The target was a bacterial thioesterase domain-containing protein.

Target sequence: MKKFDVRFYRERVNTFPFVKLMGMRLLSAEGGKSVMACRIRPILRNSFGTLHGGVMGALVDMSVATAIRSVMPLSSRMTTVEYKVNFLKPVFSGTVTAYGTVQRLGSTIASGTVEIRNGEGEVVAFGSGTFYLYETEGAEGSPGIPGILSGKTGTKGGGRKRK

Starting nanobody, numbered sequentially along the chain: EVQLVESGGGLVQPGGSLTLSCAASGFTFSTSAMAWYRQAPGKKRELVAGVSSGGNTFYMDSVKGRFTISRDNAKNSVYLQMNSLRAEDTAVYYCAAFKIISIYNIDVYWGQGTLVTVSS

Computed backbone of the complex, before any changes:
């Protein structure tokens, strides 16, 4: 993702209702790496007083996704195929920070890993995610620059994706 | 249907000024980031200036202090005030919209462009 896109992406992501609901904040997403924080609020705790595992799962999914988004073409879209979380230590309060890393960016499948650390730097969970990559109908070859192209590269035509 | 319509291009002398406008429709303008790109003949399209949905701006180094980007959410419009124009500013200028749908997906829309020629 170009420098301009990274700034707009982070600013907008941090305003999404689900991100705010979960107490999450994207701190950076560049070069196939992401840093995402989650402040642990009482509403996010399970009945034992620890951060709910579902919140950890969301953090794994979103941290890998934002890392992939930072290096995928603007014209490409993705959807989660699966993610996995391994819980190592309970977390009761403070902030956890997820460090996402792209491990593979293929034409159809992308995958990455994440470590989640507490405020003391201990790894409290780790995980992975696999994402399906696709283009809108009619997109091809071009790096997502529609309109006039000069030189040896041209924009190939394409219709809209149906339904 | 998303549409971005640029206007305000033309022929201007070095040192002159132009204001480019881009009228947007067919999407939620207030939550989109907007930018101006330019493409000179035989060159790659380059980012000139951008403004986030929250109003934060940035500029390429060669236009800082000379160009000002602004947005008017009530009119669904973005503007580029270009002052102290130079011959190297000659290009087709394109309006772009970045609709960030989710953390996963971004849609990019482009206008058709408006020509700016800076020549004596």
């Amino acid at each position: 993702m170009k420098k301009f896109d990274v700034r707009f992406y982070r600013e907008r992501v941090n305003t999404f209702p689900f991100v705010k609901l979960m107490g999450m904040r994207l701190l950076s997403a560049e070069g196939g790496k992401s840093v995402m924080a989650c402040r642990i609020r009482p509403i996010l705790r399970n009945s034992f007083g620890t951060l709910h595992g579902g919140v950890m799962g969301a953090l794994v999914d979103m941290s890998v996704a934002t890392a992939i988004r930072s290096v995928m073409p603007l014209s490409s879209r993705m959807t989660t195929v699966e993610y996995k979380v391994n819980f190592l230590k309970p977390v009761f309060s403070g902030t956890v920070t997820a460090y996402g890393t792209v491990q593979r960016l293929g034409s159809t499948i992308a995958s990455g890993t994440v470590e989640i650390r507490n405020g003391e730097g201990e790894v409290v969970a780790f995980g992975s995610g696999t994402f399906y990559l696709y283009e809108t109908e009619g997109a091809e070859g071009s790096p997502g620059i529609p309109g006039i192209l000069s030189g040896k590269t041209g924009t190939k035509g394409g219709g809209r994706k149906r339904k | 249907e998303v549409q971005l319509v640029e206007s305000g291009g033309g022929l201007v002398q070095p040192g002159g000024s132009l204001t480019l406008s881009c009228a947007a429709s067919g999407f939620t303008f207030s939550t989109s980031a907007m930018a101006w790109y330019r493409q000179a003949p035989g060159k790659k399209r380059e980012l000139v200036a951008g403004v986030s949905s929250g109003g934060n701006t940035f500029y390429m180094d060669s236009v800082k202090g000379r160009f000002t980007i602004s947005r008017d959410n009530a009119k669904n419009s973005v503007y580029l005030q270009m002052n102290s124009l130079r011959a190297e500013d000659t290009a087709v200028y394109y309006c772009a919209a970045f609709k960030i749908i989710s953390i996963y997906n971004i849609d990019v829309y482009w206008g058709q462009g408006t020509l700016v020629t800076v020549s004596s």

Every structure and binding effect described here was computed rather than measured.

## Mutant 1: F98Y, Y104W

Together, F98Y and Y104W were predicted to hurt binding. Binder residue 98 moved from target F4 to F8 and L74. W104 added packing against target M62 but lacked the hydrogen bond that Y104 had made to target D61. The binder also shifted, breaking the backbone hydrogen bond from its I103 to target Y9. These polar losses may have outweighed the new packing, and the starting design remained the parent.

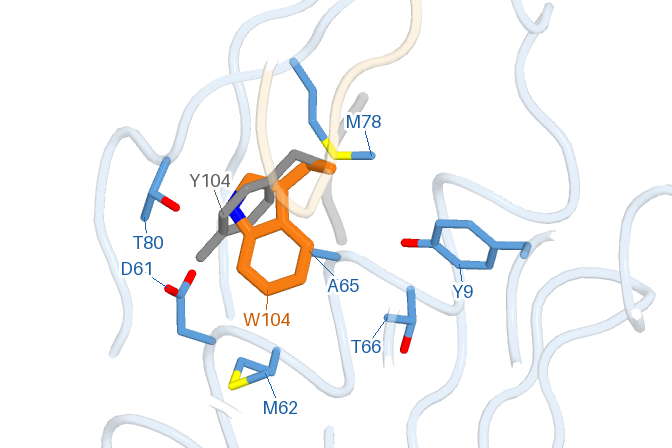
Y104W near target D61, M62 and M78, with the old side chain in gray, the new one in orange and target residues in blue. Only one of the repeated predictions is pictured each time, with dashes for its possible hydrogen bonds; the description keeps to bonds found in a majority of the models.

## Mutant 2: K99Q, I103V

The K99Q, I103V mutant was expected to bind more strongly. Binder residue 99 had no stable target contact in either form. The smaller V103 gave up target F16 and T66 but retained V13, M62 and the backbone hydrogen bond to Y9, while binder Y104 gained target F131. The contacts did not reveal which swap helped. This mutant became the parent.

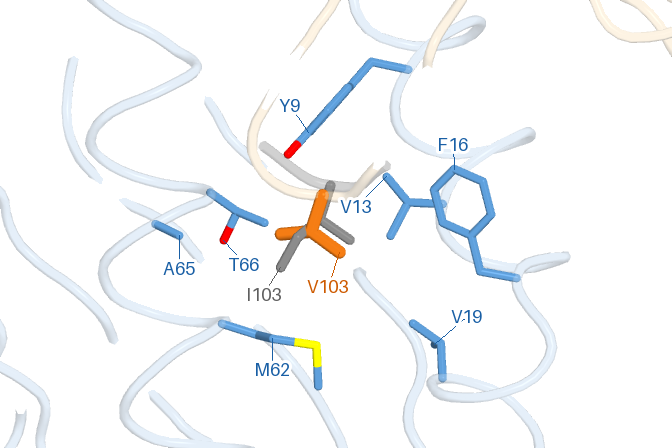
I103V among target Y9, V13, F16 and M62.

## Mutant 3: S52N, Y104T, N105D

Relative to the parent, S52N, Y104T and N105D sharply lowered predicted affinity. Binder S52 had hydrogen-bonded to target E11, Y104 to target D61, and N105 to the backbone of target M78. The mutant could not be placed reliably, so its contacts were unknown, although threonine seemed too short to replace a ring that had lain against target A65, M78 and F131.

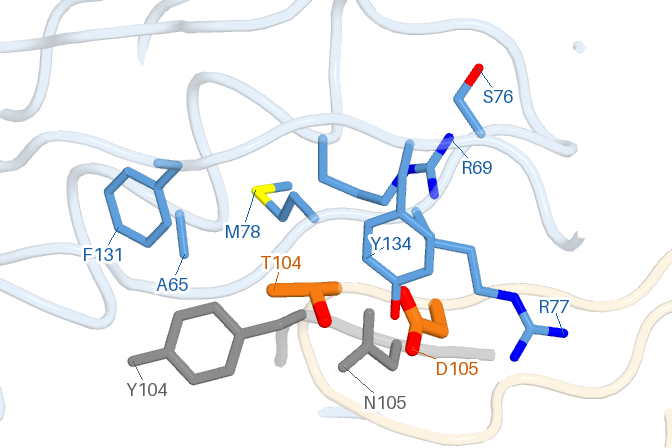
Y104T and N105D near target R69, R77, M78 and F131.

## Mutant 4: S52H, S102I, V108R

The binder carrying S52H, S102I and V108R showed a large loss of computed affinity. No dependable model of the complex emerged. Histidine may have crowded the place where S52 met target F8 and E11, and arginine put a charge where V108 had rested on the hydrophobic target L74. Binder S102 had only grazed target Y9 and F16.

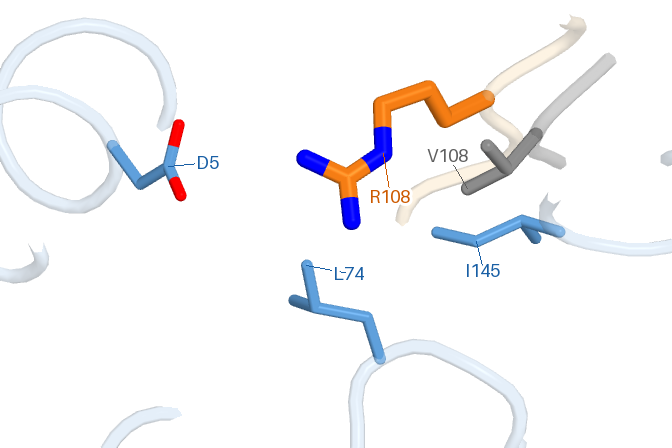
V108R with target D5, L74 and I145.

## Mutant 5: F98Y, N105D

In the predictions, F98Y with N105D appeared to weaken binding. Binder residue 98 exchanged target F4 for F8, L74 and I145. D105 stayed against target R77 but lost the hydrogen bond to the M78 backbone, and binder Y104 lost target F131. Aspartate might seem a natural partner for arginine, but unlike asparagine its side chain cannot donate a hydrogen bond, which may have mattered more.

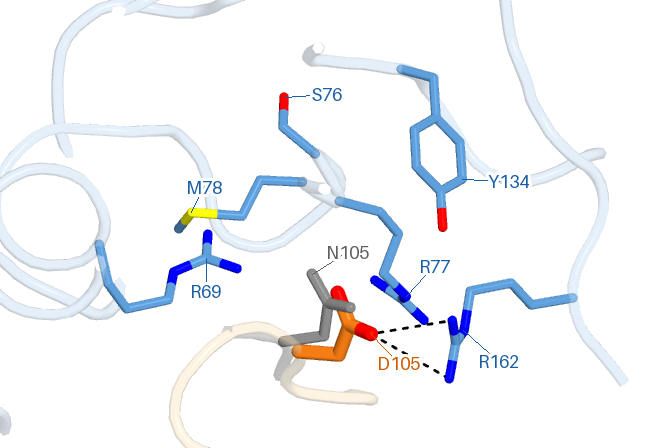
N105D beside target R69, R77 and M78.

## Mutant 6: G54N, N56V

The G54N, N56V mutant was modelled as binding less strongly. Both parent residues had hydrogen-bonded to target E11, G54 through its backbone. N54 made no lasting contact, and the nonpolar V56 only brushed target R7, F8 and E11. New packing between binder F58 and target F8 apparently did not compensate for the lost bonds.

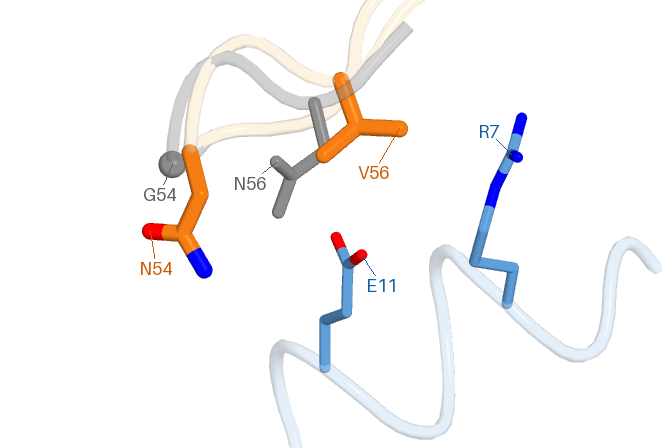
G54N and N56V near target R7 and E11.

## Mutant 7: F58Y, I100V, V103I

With the parent as the baseline, F58Y, I100V and V103I raised predicted affinity. As the binder repositioned, its residue 58 left target D5 and R7 for F4, and its F98 moved from target F4 to F8. V100 added target F8 to the existing contacts with Y9, R12 and F16, while I103 kept the partners of V103. Better packing around the target's aromatic rings may explain the gain. All three swaps passed into the new parent, joining K99Q.

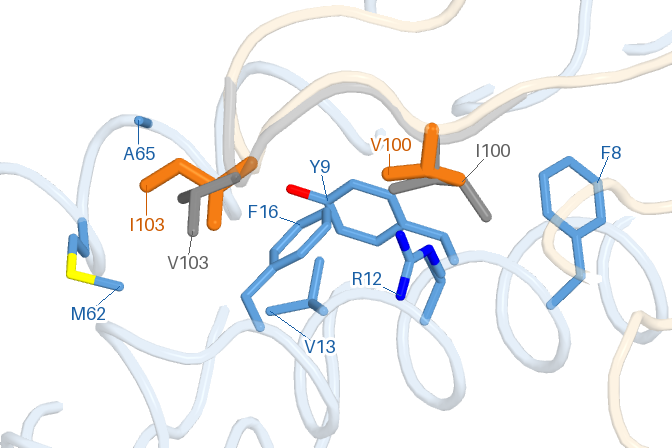
I100V and V103I with target F8, Y9, R12, V13 and M62.

## Mutant 8: A33D, N56S, Y58F

Compared with this parent, the binder carrying A33D, N56S and Y58F suffered a steep loss of predicted affinity. D33 set a charge against target F8, where alanine had offered a methyl group. The shorter S56 lost target R7 and the hydrogen bond to E11, whereas F58 still met target F4. The binder shifted, and its F98 and V100 both left target F8, suggesting that this hydrophobic cluster had been disturbed.

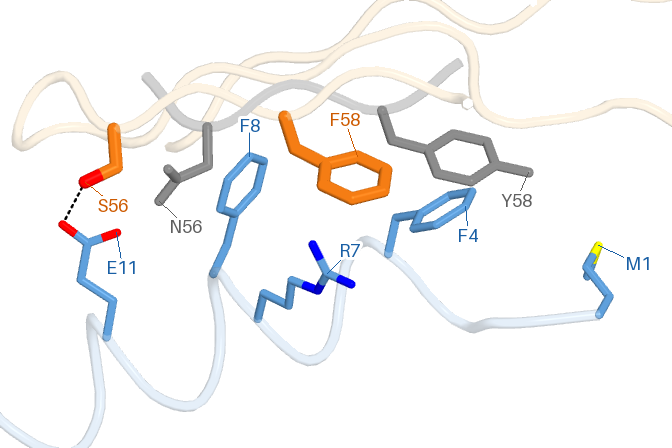
N56S and Y58F near target F4, R7, F8 and E11.

## Mutant 9: A33G, N56S, F98G

A33G, N56S and F98G were predicted to hurt binding severely. Binder A33 had packed against target F8, and F98 against target F8 and L74, but in the shifted complex the glycines merely skimmed that phenylalanine. S56 again lacked the hydrogen bond to target E11. Trimming all three side chains probably left too little surface to hold this target helix.

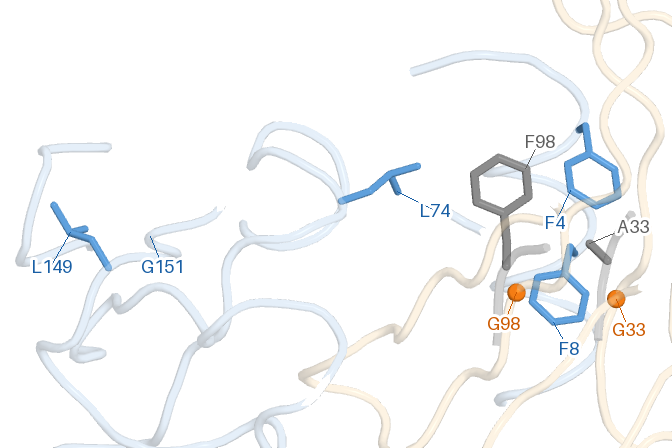
A33G and F98G with target F4, F8 and L74.

## Mutant 10: V100T, I103V

The V100T, I103V mutant was expected to bind more tightly. T100 lost target F8 but kept Y9, R12 and F16, V103 preserved the contacts of I103, and binder V108 gained target S75. Threonine resembles valine in shape, and its hydroxyl may suit the partly polar surroundings, but no new hydrogen bond appeared and the contacts left the gain largely unexplained. This mutant became the parent.

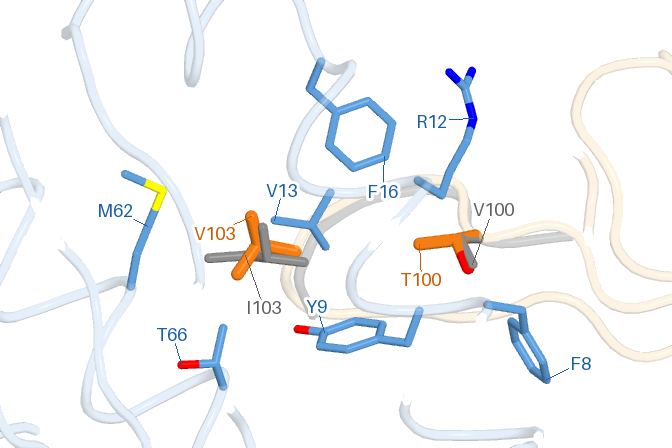
V100T and I103V among target Y9, R12, V13, F16 and M62.

## Mutant 11: A35D, S102G

Against the new parent, A35D and S102G greatly lowered computed affinity. Binder A35 had only lightly touched target F4, as S102 had target Y9 and F16, and the mutant gave no trustworthy binding arrangement. Such slight contacts could not explain the result. Aspartate may have been poorly accommodated within the nanobody, or glycine may have loosened its CDR3 loop.

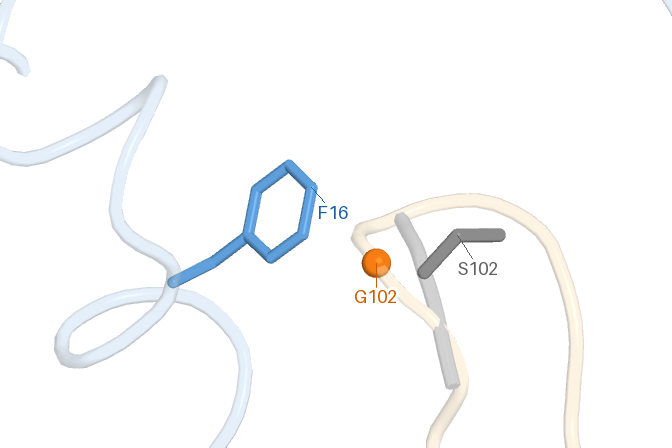
S102G beside target F16.

## Mutant 12: M34V, T100E, N105D

The binder carrying M34V, T100E and N105D showed a large drop in predicted affinity. Its position on the target was uncertain. In the parent, M34 had scarcely reached target F4, T100 had fitted against target Y9, R12 and F16, and N105 had bonded to the backbone of target M78. Although target arginines lay near both new acidic residues, any attraction was apparently insufficient.

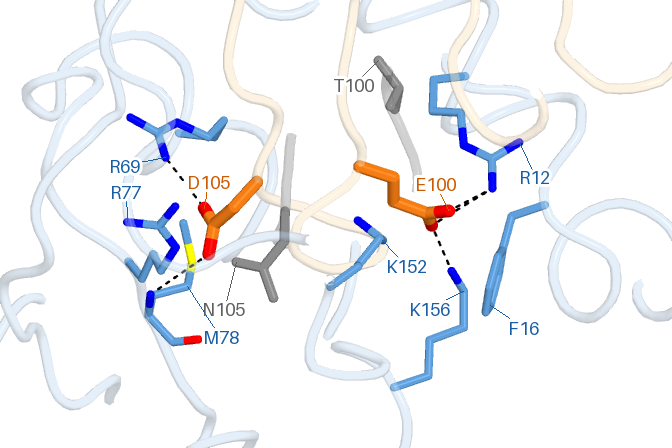
T100E and N105D with target R12, F16, R77 and M78.

## Mutant 13: N105Q, V108Y, Y109F

N105Q, V108Y and Y109F seemed, by computation, to impair binding badly. Y108 kept target L74 and S75 and spread along S142 to I145, while F109 turned a marginal contact with target P143 into packing on S142 and P143. However, the longer Q105 lost the hydrogen bond to target M78, the binder moved, and its Y104 no longer packed against target D61. The added loop contacts may have come at the expense of the central fit.

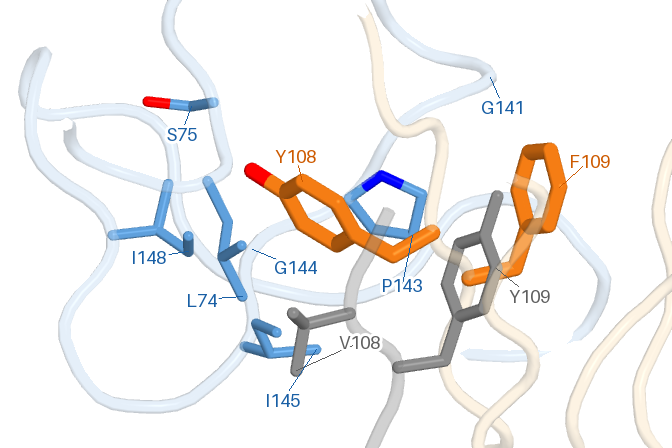
V108Y and Y109F near target L74, S75, P143 and I145.

## Mutant 14: T100Y, Y104S

The T100Y, Y104S mutant was predicted to bind far less strongly. Y100 retained the partners of T100 and added target F8 as the binder shifted. S104 kept target M78 and the backbone hydrogen bond to R69, but lost A65, F131 and the hydrogen bond to D61. Serine's hydroxyl probably could not stand in for tyrosine's without the ring to extend its reach.

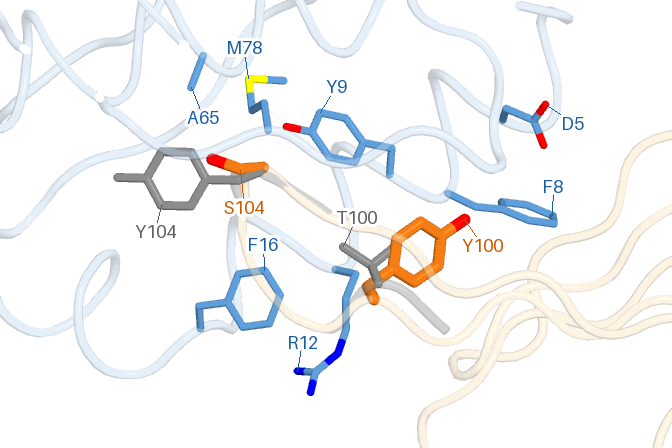
T100Y and Y104S with target F8, Y9, R12, A65 and M78.

## Mutant 15: Y58V, T100V, S102G

Relative to the parent, Y58V, T100V and S102G lowered modelled affinity. Binder residue 58 moved from target F4 to F8, V100 added target F4, and residue 102 remained peripheral. In the rearranged complex, binder L47, N56 and F98 lost target F4, R7 and F8, respectively. Since V100 had been part of an earlier gain, the missing ring or the flexible glycine seemed the likelier cause.

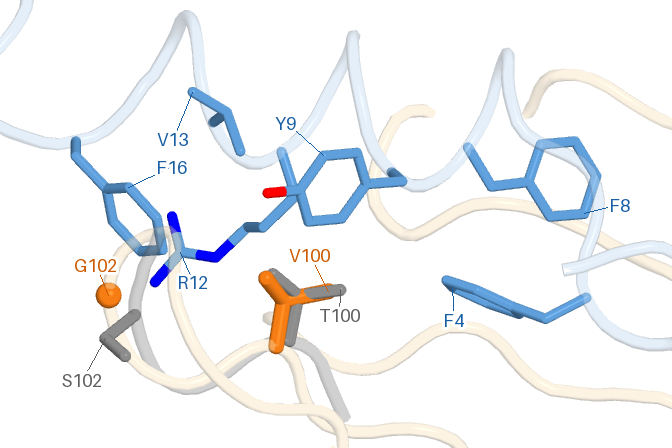
T100V and S102G near target F4, Y9, R12, V13 and F16.

## Mutant 16: A33D, Y109Q

The binder carrying A33D and Y109Q showed a large loss of expected affinity. Q109 gave up only a faint contact with target P143. D33 stayed against target F8, but the binder was displaced: its T31 and N56 lost packing on target R12 and R7, and its G54 lost the backbone hydrogen bond to target E11. As in mutant 8, a carboxylate against an aromatic ring was a plausible cause.

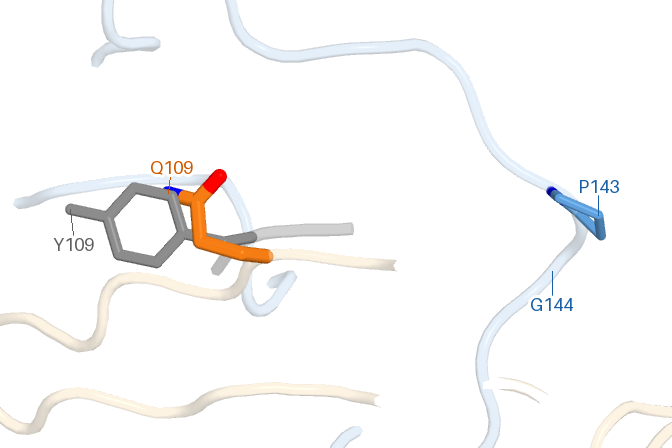
Y109Q beside target P143 and G144.

## Mutant 17: A33M, F98M

A33M and F98M were predicted to weaken binding greatly. M33 still met target F8, but M98 did not maintain the contacts of F98 with target F8 and L74. The binder shifted, and its S52 and G54 both lost their hydrogen bonds to target E11. Both swaps were hydrophobic, suggesting that shape also mattered here.

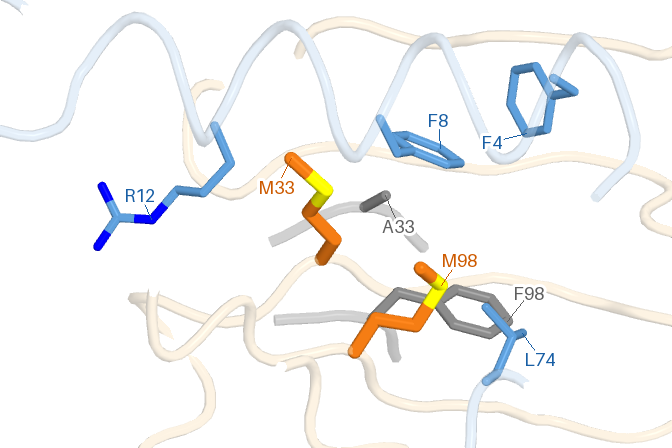
A33M and F98M with target F4, F8, R12 and L74.

## The preferred design and its interface

Mutant 10 was the best design overall. It differed from the start by F58Y, K99Q, I100T and I103V, and was predicted to bind far better, with a confidently modelled interface.

Final sequence: EVQLVESGGGLVQPGGSLTLSCAASGFTFSTSAMAWYRQAPGKKRELVAGVSSGGNTYYMDSVKGRFTISRDNAKNSVYLQMNSLRAEDTAVYYCAAFQTISVYNIDVYWGQGTLVTVSS

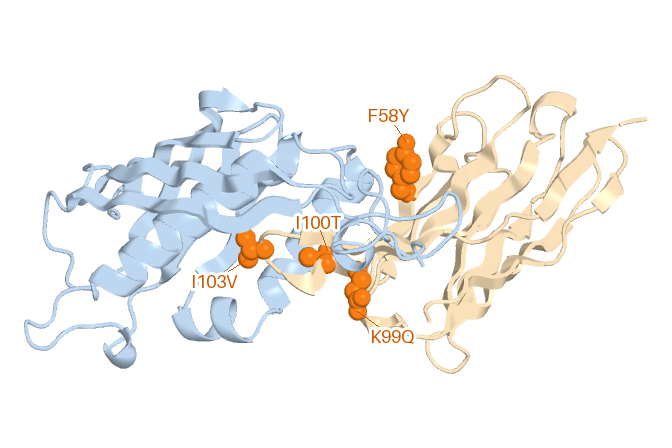
The final complex, with the target in pale blue, the binder in pale orange and side chains that differ from the start as orange spheres.

Because every mutant combined swaps, preferences at single positions remained inferences. Along the target helix bearing F4, F8 and E11, the predictions favored a small nonpolar binder residue at 33 and aromatic rings at 58 and 98, best represented by A33, Y58 and F98. Binder S52, G54 and N56 supplied the hydrogen bonds to target E11.

In CDR3, the predictions favored Y104, long enough to bond to target D61 while packing against A65, M78 and F131, and the short neutral amide of N105 for the backbone of target M78. Compact branched side chains suited binder positions 100 and 103, and both valine and isoleucine at 103 appeared in improved mutants. The final design also retained V108 against target L74, I106 against target F8, Y9 and R69, and a salt bridge from D107 to target R77, although I106 and D107 were never varied.

The predictions disfavored mutants that placed new charges at binder positions 33, 35, 100, 105 or 108, replaced Y104 or S102, removed the rings at 58 or 98, or gained packing while giving up hydrogen bonds to target E11, D61 or M78.